# Substitutions in a helical minibinder against a Bacteroidales outer membrane barrel

The surface covered by this binder was a largely hydrophobic stretch of beta strands, edged by loops, on an outer membrane beta-barrel protein from Bacteroidales. The 75-residue binder laid two helices across it. All structures and binding outcomes here were computed, and none were measured.

Target sequence: MKKTVFLLLMVFGCAMANAQDWNFGGDSYETKRNNFGIELGVGGTGDITVDLGIKWQTNLHENIAWDVITLKALADVENDLGKSCTGQLMTGLRLLSPDFSGMAIYANARAGYAHNFDSSNGGFAFEAGAGVNVTRHIYLGYAYNQFKLDDVKVKYHAFRVGFLF

Starting binder: DEEERERMRQRLAFALFFLYSLARGGIVEDDDEDAEETTVRSLHIAMAIVAAATGMDVDEMRREFLEFLEEMRRR

Structure prediction before any mutation:
């Protein structure tokens, strides 16, 4: 597994280097400074968990964006619905590779607070992810989300599908 | 146009392989045998969402991804 992570980092590095040779001189597609985002996540470590989130993203630089506010709801869909529902409120940064073939690789990290409405407790929440902007409006990725409910750490792995407007 | 559709198909194949490889690395390290099955089920759901959003044929996307996985497994 650590070898696989290392290989993926090498592939990412190679993609970054090759993207630097991508200089056509044409206009890049203009993106809005502020974007509204909708994200979906599907994953878990046993039972399927889903999440739905909205975010406000502002572009600080060509390769750097600020996820100003992300509001997310997570639910375990293979148990009785409503058995466990967690909300998260986060802020963070999103890094983008140079454009290659109209795509970009992204990496992001967000942190904030999680609150579980069933147990009425919460704690620190953290999410890190990486993936691909397939277009300027759609991204696909993997996310690792971790949060505390008092002294209990909960881990959540998800495939992320996101849309930017 | 047909060239644009083919480019989208290639982008999605690359993206799906990339994110599956990351997810498998992260989930398998947690040493949960059910994690691999959950990952595959989750990916099929994600493919359906992406196909709906992009107007792509979900069956073709699934077939291409499974063929790619099978090729990797043989190596």
């Amino acid at each position: 597994m650590k070898k696989t992570v290392f290989l993926l980092l090498m592939v990412f590095g190679c993609a970054m280097a090759n993207a630097q040779d991508w200089n056509f001189g044409g206009d890049s597609y203009e993106t809005k400074r502020n974007n509204f985002g909708i994200e979906l996540g599907v994953g878990g470590t046993g039972d399927i968990t889903v999440d739905l989130g909205i975010k406000w993203q502002t572009n600080l630089h060509e390769n750097i964006a600020w996820d100003v506010i992300t509001l997310k709801a997570l639910a375990d869909v293979e148990n009785d619905l409503g058995k466990s529902c967690t909300g998260q409120l986060m802020t963070g940064l999103r890094l983008l590779s140079p454009d290659f073939s109209g795509m970009a690789i992204y990496a992001n990290a967000r942190a904030g607070y999680a609150h579980n409405f069933d147990s009425s407790n919460g704690g620190f929440a953290f999410e890190a992810g990486a993936g691909v902007n397939v277009t300027r409006h759609i991204y696909l990725g993997y996310a690792y989300n971790q949060f505390k409910l008092d002294d209990v750490k909960v881990k959540y792995h998800a495939f992320r599908v996101g849309f930017l407007f | 146009d047909e060239e644009e559709r083919e480019r989208m198909r290639q982008r999605l194949a690359f993206a799906l392989f990339f994110l599956y490889s990351l997810a498998r690395g992260g989930i398998v390290e947690d040493d949960d045998e059910d994690a691999e099955e959950t990952t595959v089920r989750s990916l099929h759901i994600a493919m359906a969402i992406v196909a709906a959003a992009t107007g792509m044929d979900v069956d073709e996307m699934r077939r291409e991804f499974l063929e790619f996985l099978e090729e990797m497994r043989r190596r």

Each variant was built from the best design so far, called the parent, and compared with it.

## S42Q

Binder S42, in helix 2, sat against target V42 and F159. With S42Q, the binder was predicted to grip the target worse. The variant could not be placed reliably, perhaps because glutamine was too long for the space between those hydrophobic side chains. The starting design remained the parent.

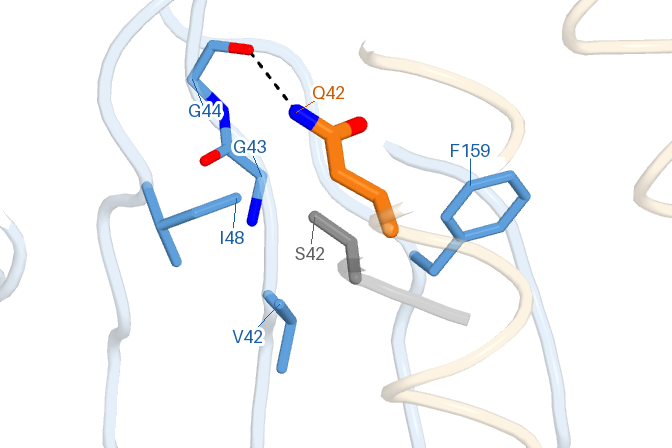
S42Q beside target V42, I48 and F159, with the old side chain gray, the new one orange and the target's residues blue. Here and below, any dashes link polar atoms that lie close in one sampled model; the discussion ignores those that don't recur across predictions.

## L16S

Binder L16, in helix 1, only grazed target L140. With serine engineered in, the target was expected to find the binder a looser partner, and the substitution was dropped. No dependable pose emerged. So faint a contact hardly explained this, though serine may have made the helix less stable.

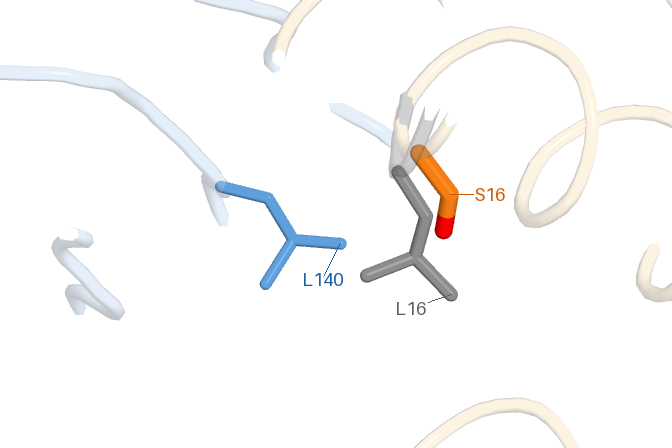
L16S beside target L140.

## D30E+A46F

Binder D30, in the connecting loop, hydrogen-bonded to target H157, while A46 in helix 2 scarcely reached target F159 and V161. When it came to this pair, predicted binding got far better, and the variant became the parent.

E30 held no steady contact, but F46 nestled among target V42, L140, F159, R160 and V161. Binder L12 also picked up target L140, and binder T38 reached target T45. Filling a hydrophobic gap with a ring was a plausible explanation, although neither substitution was tested alone.

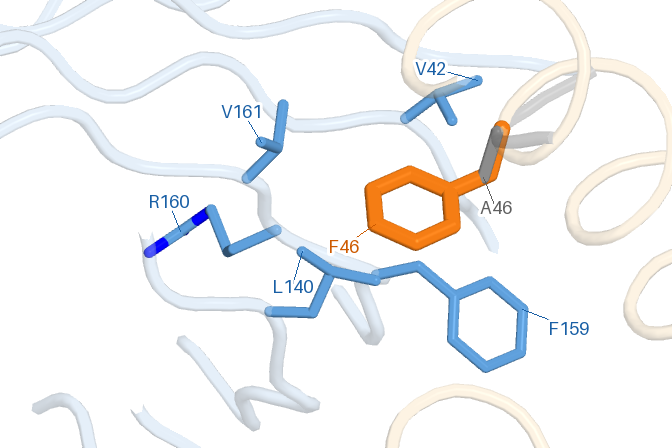
A46F among target V42, L140, F159, R160 and V161, with the old binder laid onto the new pose.

## R11K+F46M

Binder R11, in helix 1, hydrogen-bonded to the backbone of target S101 and V134 and lay against G102, M103 and V134. Binder F46 occupied the hydrophobic patch just described. The model said this pair weakened the interface, so the parent stayed.

K11 lost the V134 hydrogen bond and the G102 contact. M46 no longer reached target L140, nor did binder L12 and V50. Thinner packing there may have mattered, but the two substitutions could not be separated.

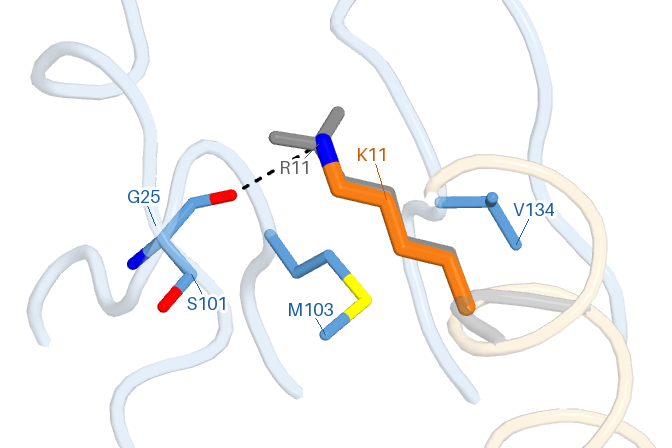
R11K near target S101, M103 and V134, with the old binder laid onto the new pose.

## L19S

Binder L19, in helix 1, rested on target L140, G141 and F159. Against the target, the L19S variant performed better than the parent in the prediction and was carried forward.

Serine gave up L140 but kept the other contacts and hydrogen-bonded to the backbone of G141. Binder Y20 also gained target F159. The small side chain probably suited a spot where glycine left the strand's backbone accessible to a hydroxyl.

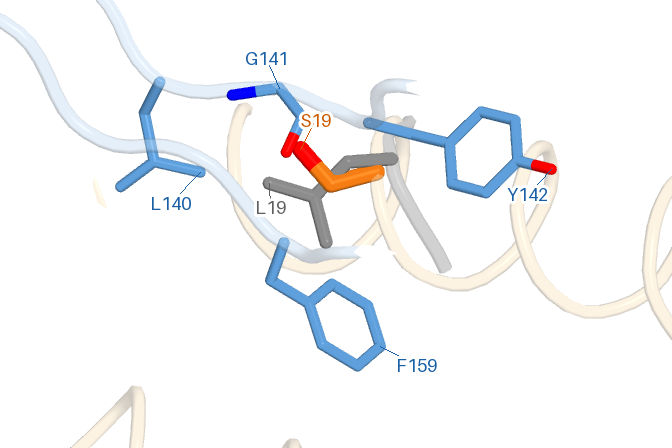
L19S beside target L140, G141, Y142 and F159.

## A53K+G55A

Binder A53, late in helix 2, touched target M16 and F163, and G55 in the following loop brushed target Q20. Against the parent, this pair was predicted to lose on binding by a wide margin, and it was discarded.

Neither new residue made a steady contact. Lysine may have been ill suited to hydrophobic neighbours, or the loop may have needed glycine's flexibility.

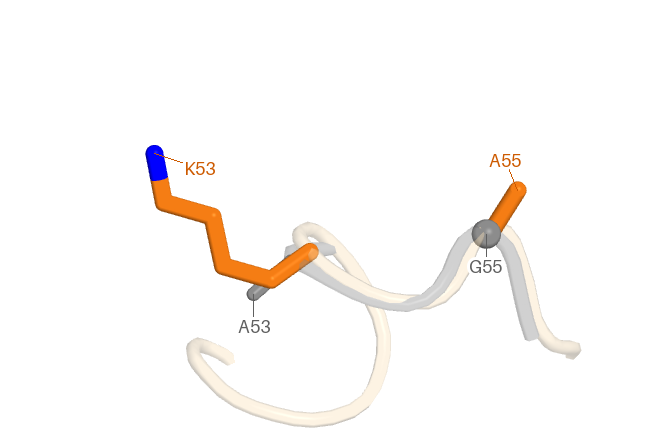
A53K+G55A, with the old binder laid onto the new pose and no target residue close enough to draw.

## F18E+A23E

In helix 1, binder F18 covered target I105, G131 and V132, and A23 met target Y142 and F159. With both changed to glutamate, the binder's modelled grip was far worse, and the parent was retained.

The model found no convincing arrangement for the complex. Placing negative charges against nonpolar surface was probably costly, though either substitution could have dominated.

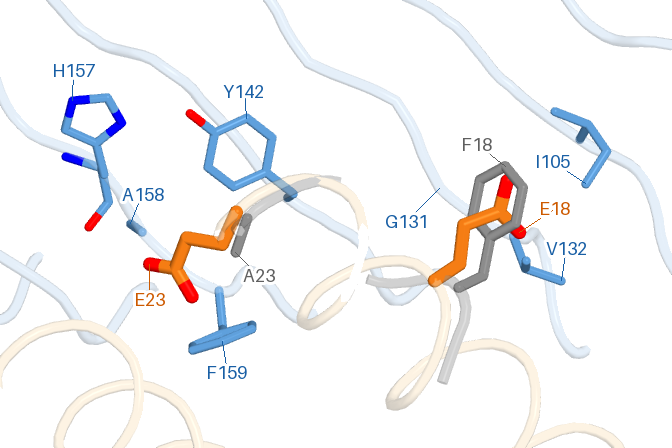
F18E+A23E near target I105, V132, Y142 and F159, with the variant laid onto the earlier design's pose.

## L22Y

Binder L22, in helix 1, leaned on target A130 and Y142. Once tyrosine was introduced, the binder was predicted to be a looser partner, so leucine stayed.

Y22 touched the same residues and binder F18 gained target A130, but binder Y20 lost target F159 and binder I27 lost target H157. The larger ring may have nudged the end of the helix out of position.

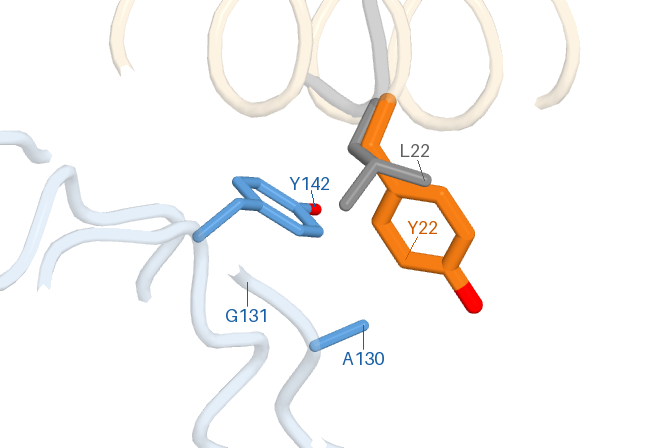
L22Y beside target A130, G131 and Y142.

## A53S

This variant changed binder A53 alone, at its contact with target M16 and F163. Predicted binding stayed about where it was, as did the parent. Serine kept F163 and let go of M16, suggesting that this edge of the interface tolerated a small polar group.

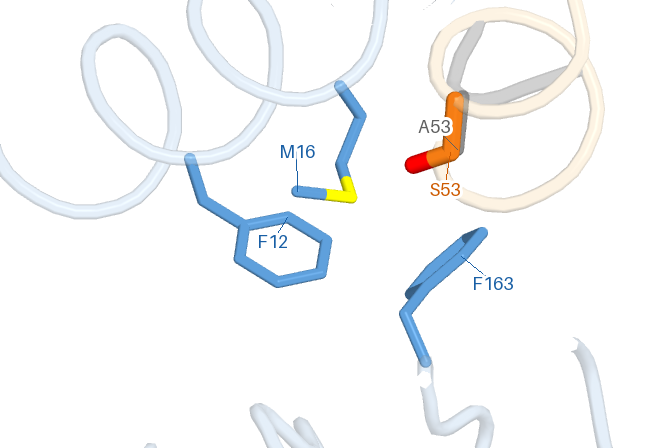
A53S near target F12, M16 and F163.

## F18Y

Binder F18 lay over target I105, G131 and V132. The model said F18Y left the interface about as strong, and it was not adopted. Tyrosine preserved those contacts, although binder A53 slipped off target F163. The added hydroxyl apparently found room without contributing much.

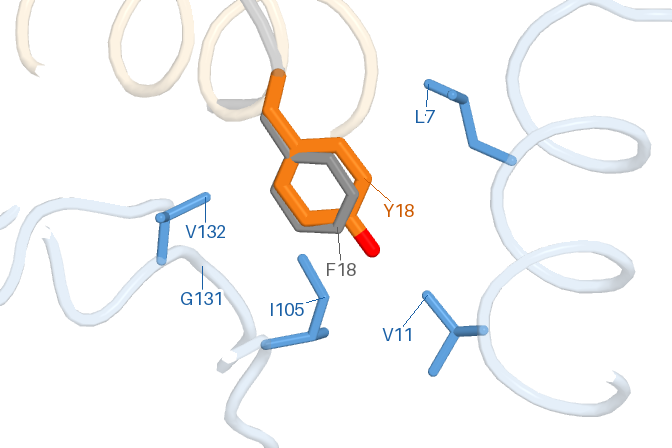
F18Y over target I105, G131 and V132, with the old binder laid onto the new pose.

## T38H

Binder T38, early in helix 2, touched target loop residues G44 and T45 and hydrogen-bonded to the backbone of G46. The T38H variant was computed to perform on par with the parent, which was kept.

Histidine added contacts with target G43, G46 and I48 and a hydrogen bond to the G44 backbone, while binder S42 lost target V42. Extra contact with a glycine-rich, presumably flexible loop seemed to buy little.

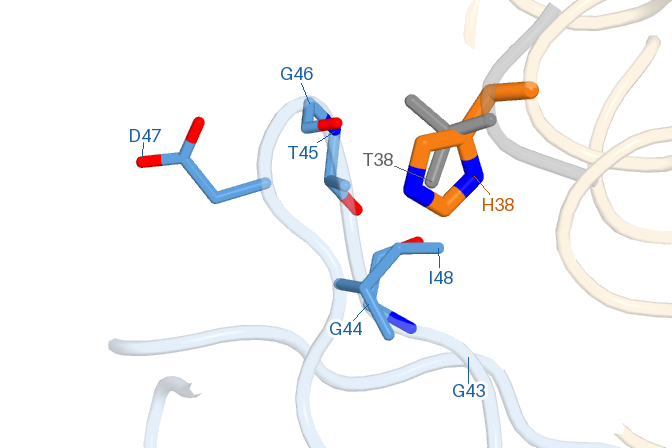
T38H along target G43 to I48.

## A15V

Binder A15, in helix 1, fitted against target V132 and L140. Compared with the parent, A15V was predicted to lose heavily on binding and was set aside.

Valine added target V134, but binder R11 lost target G102, and binder F14 lost target F100 and M103. The branched side chain probably acted as a wedge, lifting the helix from that loop.

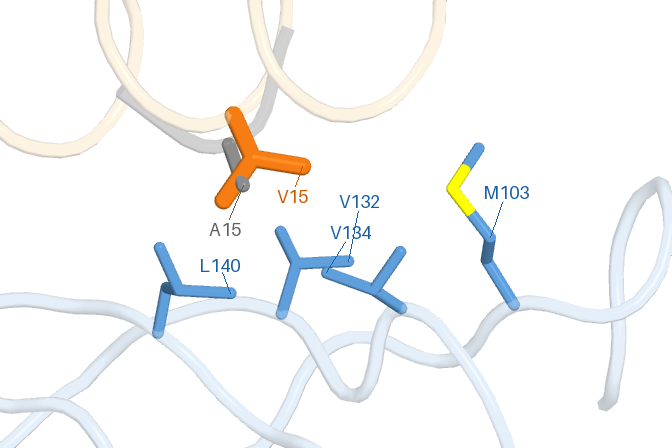
A15V among target M103, V132, V134 and L140.

## R11Q+F18Q

Binder R11 engaged target S101 to M103 and V134, while F18 spanned target I105, G131 and V132. With glutamine at both positions, the binder was expected to grip about the same, and the parent was unchanged.

Q11 kept only its S101 backbone hydrogen bond and M103 contact, and Q18 kept only V132. Binder A35 gained contact with target T45, including a backbone-to-backbone hydrogen bond, which may have compensated. Neither the arginine nor the ring appeared indispensable.

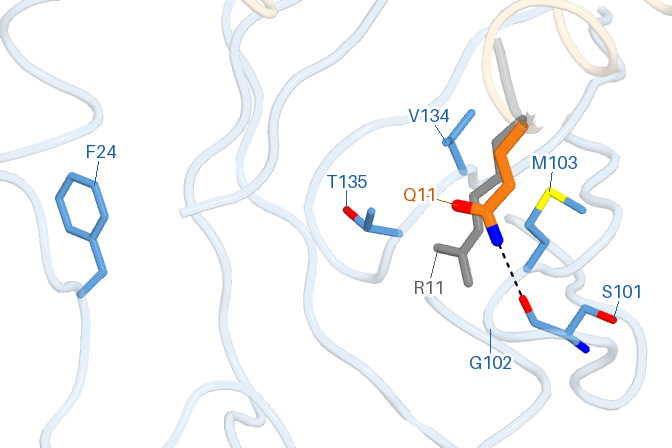
R11Q near target S101, G102, M103 and V134.

## I45V

Binder I45, in helix 2, contacted target V42 and I48. Given valine instead, the target was predicted to find an essentially unchanged partner, so isoleucine remained. The shorter side chain kept V42 and lost I48, a contact that was probably minor.

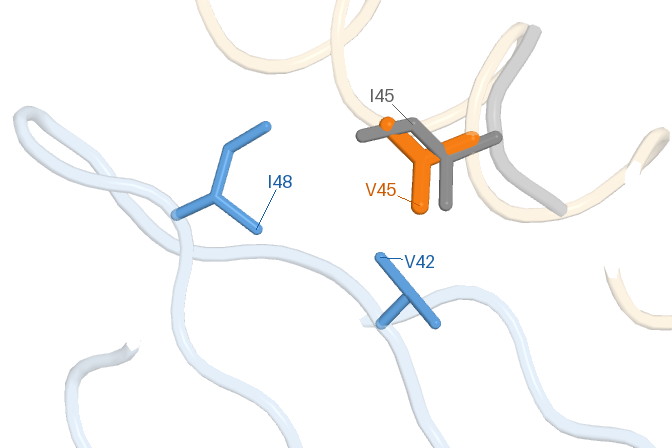
I45V beside target V42 and I48.

## A53V

Binder A53 still bordered target M16 and F163. When it came to valine, computed binding held about level, and the parent stood. Like serine, valine retained only F163, while binder L22 picked up target L8. The position seemed to accept small side chains of either polarity.

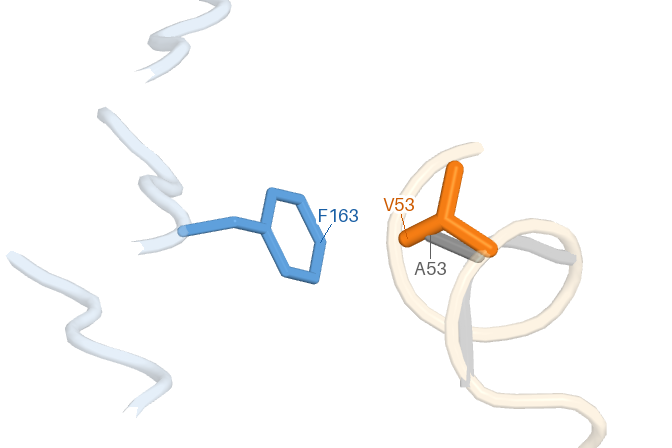
A53V beside target F163, with the old binder laid onto the new pose.

## R7Q+F46R

Binder R7, in helix 1, made glancing contact with target G25, while F46 sat among target V42, L140, F159, R160 and V161. The model said this pair greatly weakened the interface, and it was not kept.

The binder had no reliable placement. A positive charge in that mostly hydrophobic patch was a reasonable suspect, but an effect of R7Q could not be excluded.

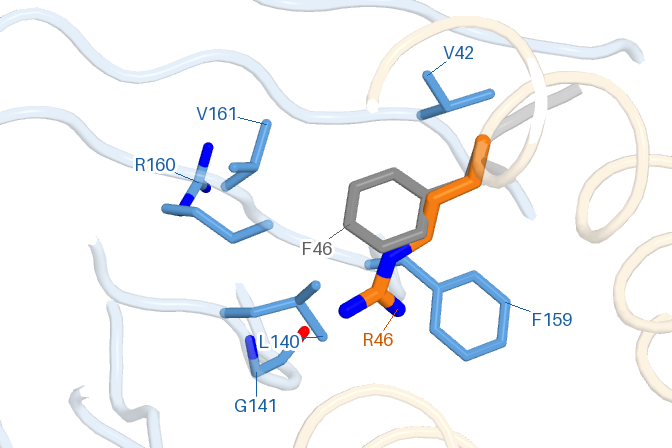
F46R among target V42, L140, F159 and V161, with the variant laid onto the earlier design's pose.

## D34N

Binder D34, at the start of helix 2, lightly brushed target T45. The D34N variant outperformed the parent in predicted binding and replaced it. Asparagine removed a negative charge but touched T45 just as faintly, so the contacts did not explain the gain.

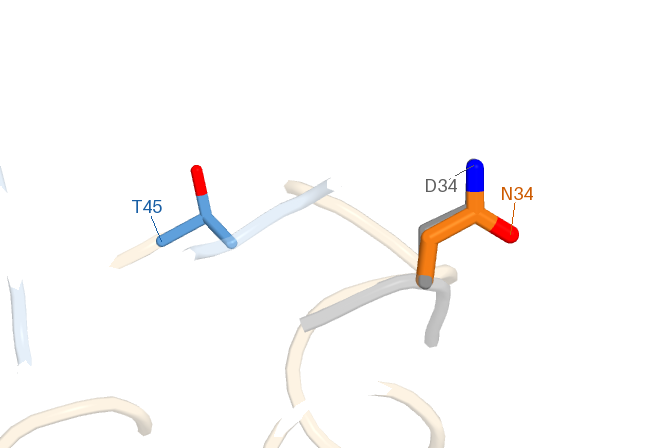
D34N near target T45.

## What this target wants from a binder

The best design overall carried L19S+D30E+D34N+A46F and was predicted to bind far better than the start, with a confidently modelled interface. In this structure, binder E30 formed a salt bridge with target K155 and a hydrogen bond to H157.

Final binder: DEEERERMRQRLAFALFFSYSLARGGIVEEDDENAEETTVRSLHIFMAIVAAATGMDVDEMRREFLEFLEEMRRR

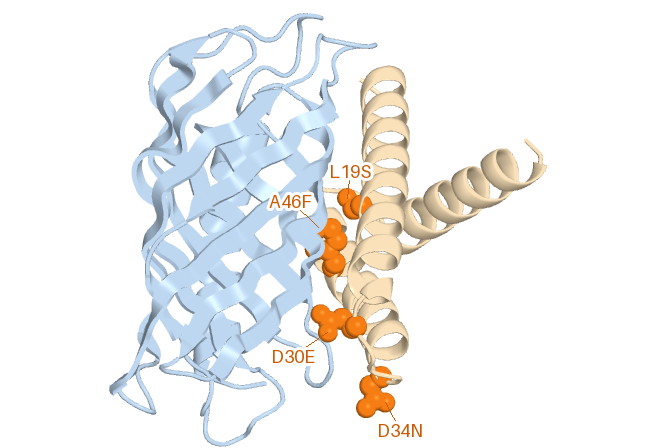
The final complex, with the target pale blue, the binder pale orange and side chains that differ from the start as orange spheres.

The predictions favored a close fit over the strands bearing target V42, V132, L140, F159 and V161. On the binder, that meant phenylalanine at 46, though it was only ever changed alongside another residue, and small side chains where the helices ran close: alanine at 15, serine at 42, and serine at 19 to reach the target's G141 backbone. They also preferred leucine to serine at 16, leucine to tyrosine at 22, and asparagine to aspartate at 34.

Binder positions 11, 18, 38, 45 and 53 accepted some uncharged replacements with little predicted change. The predictions argued against extra bulk at 15, 22 and 42. They also argued against new charges facing hydrophobic surface at 18, 23, 46 and 53, although that evidence came entirely from paired substitutions.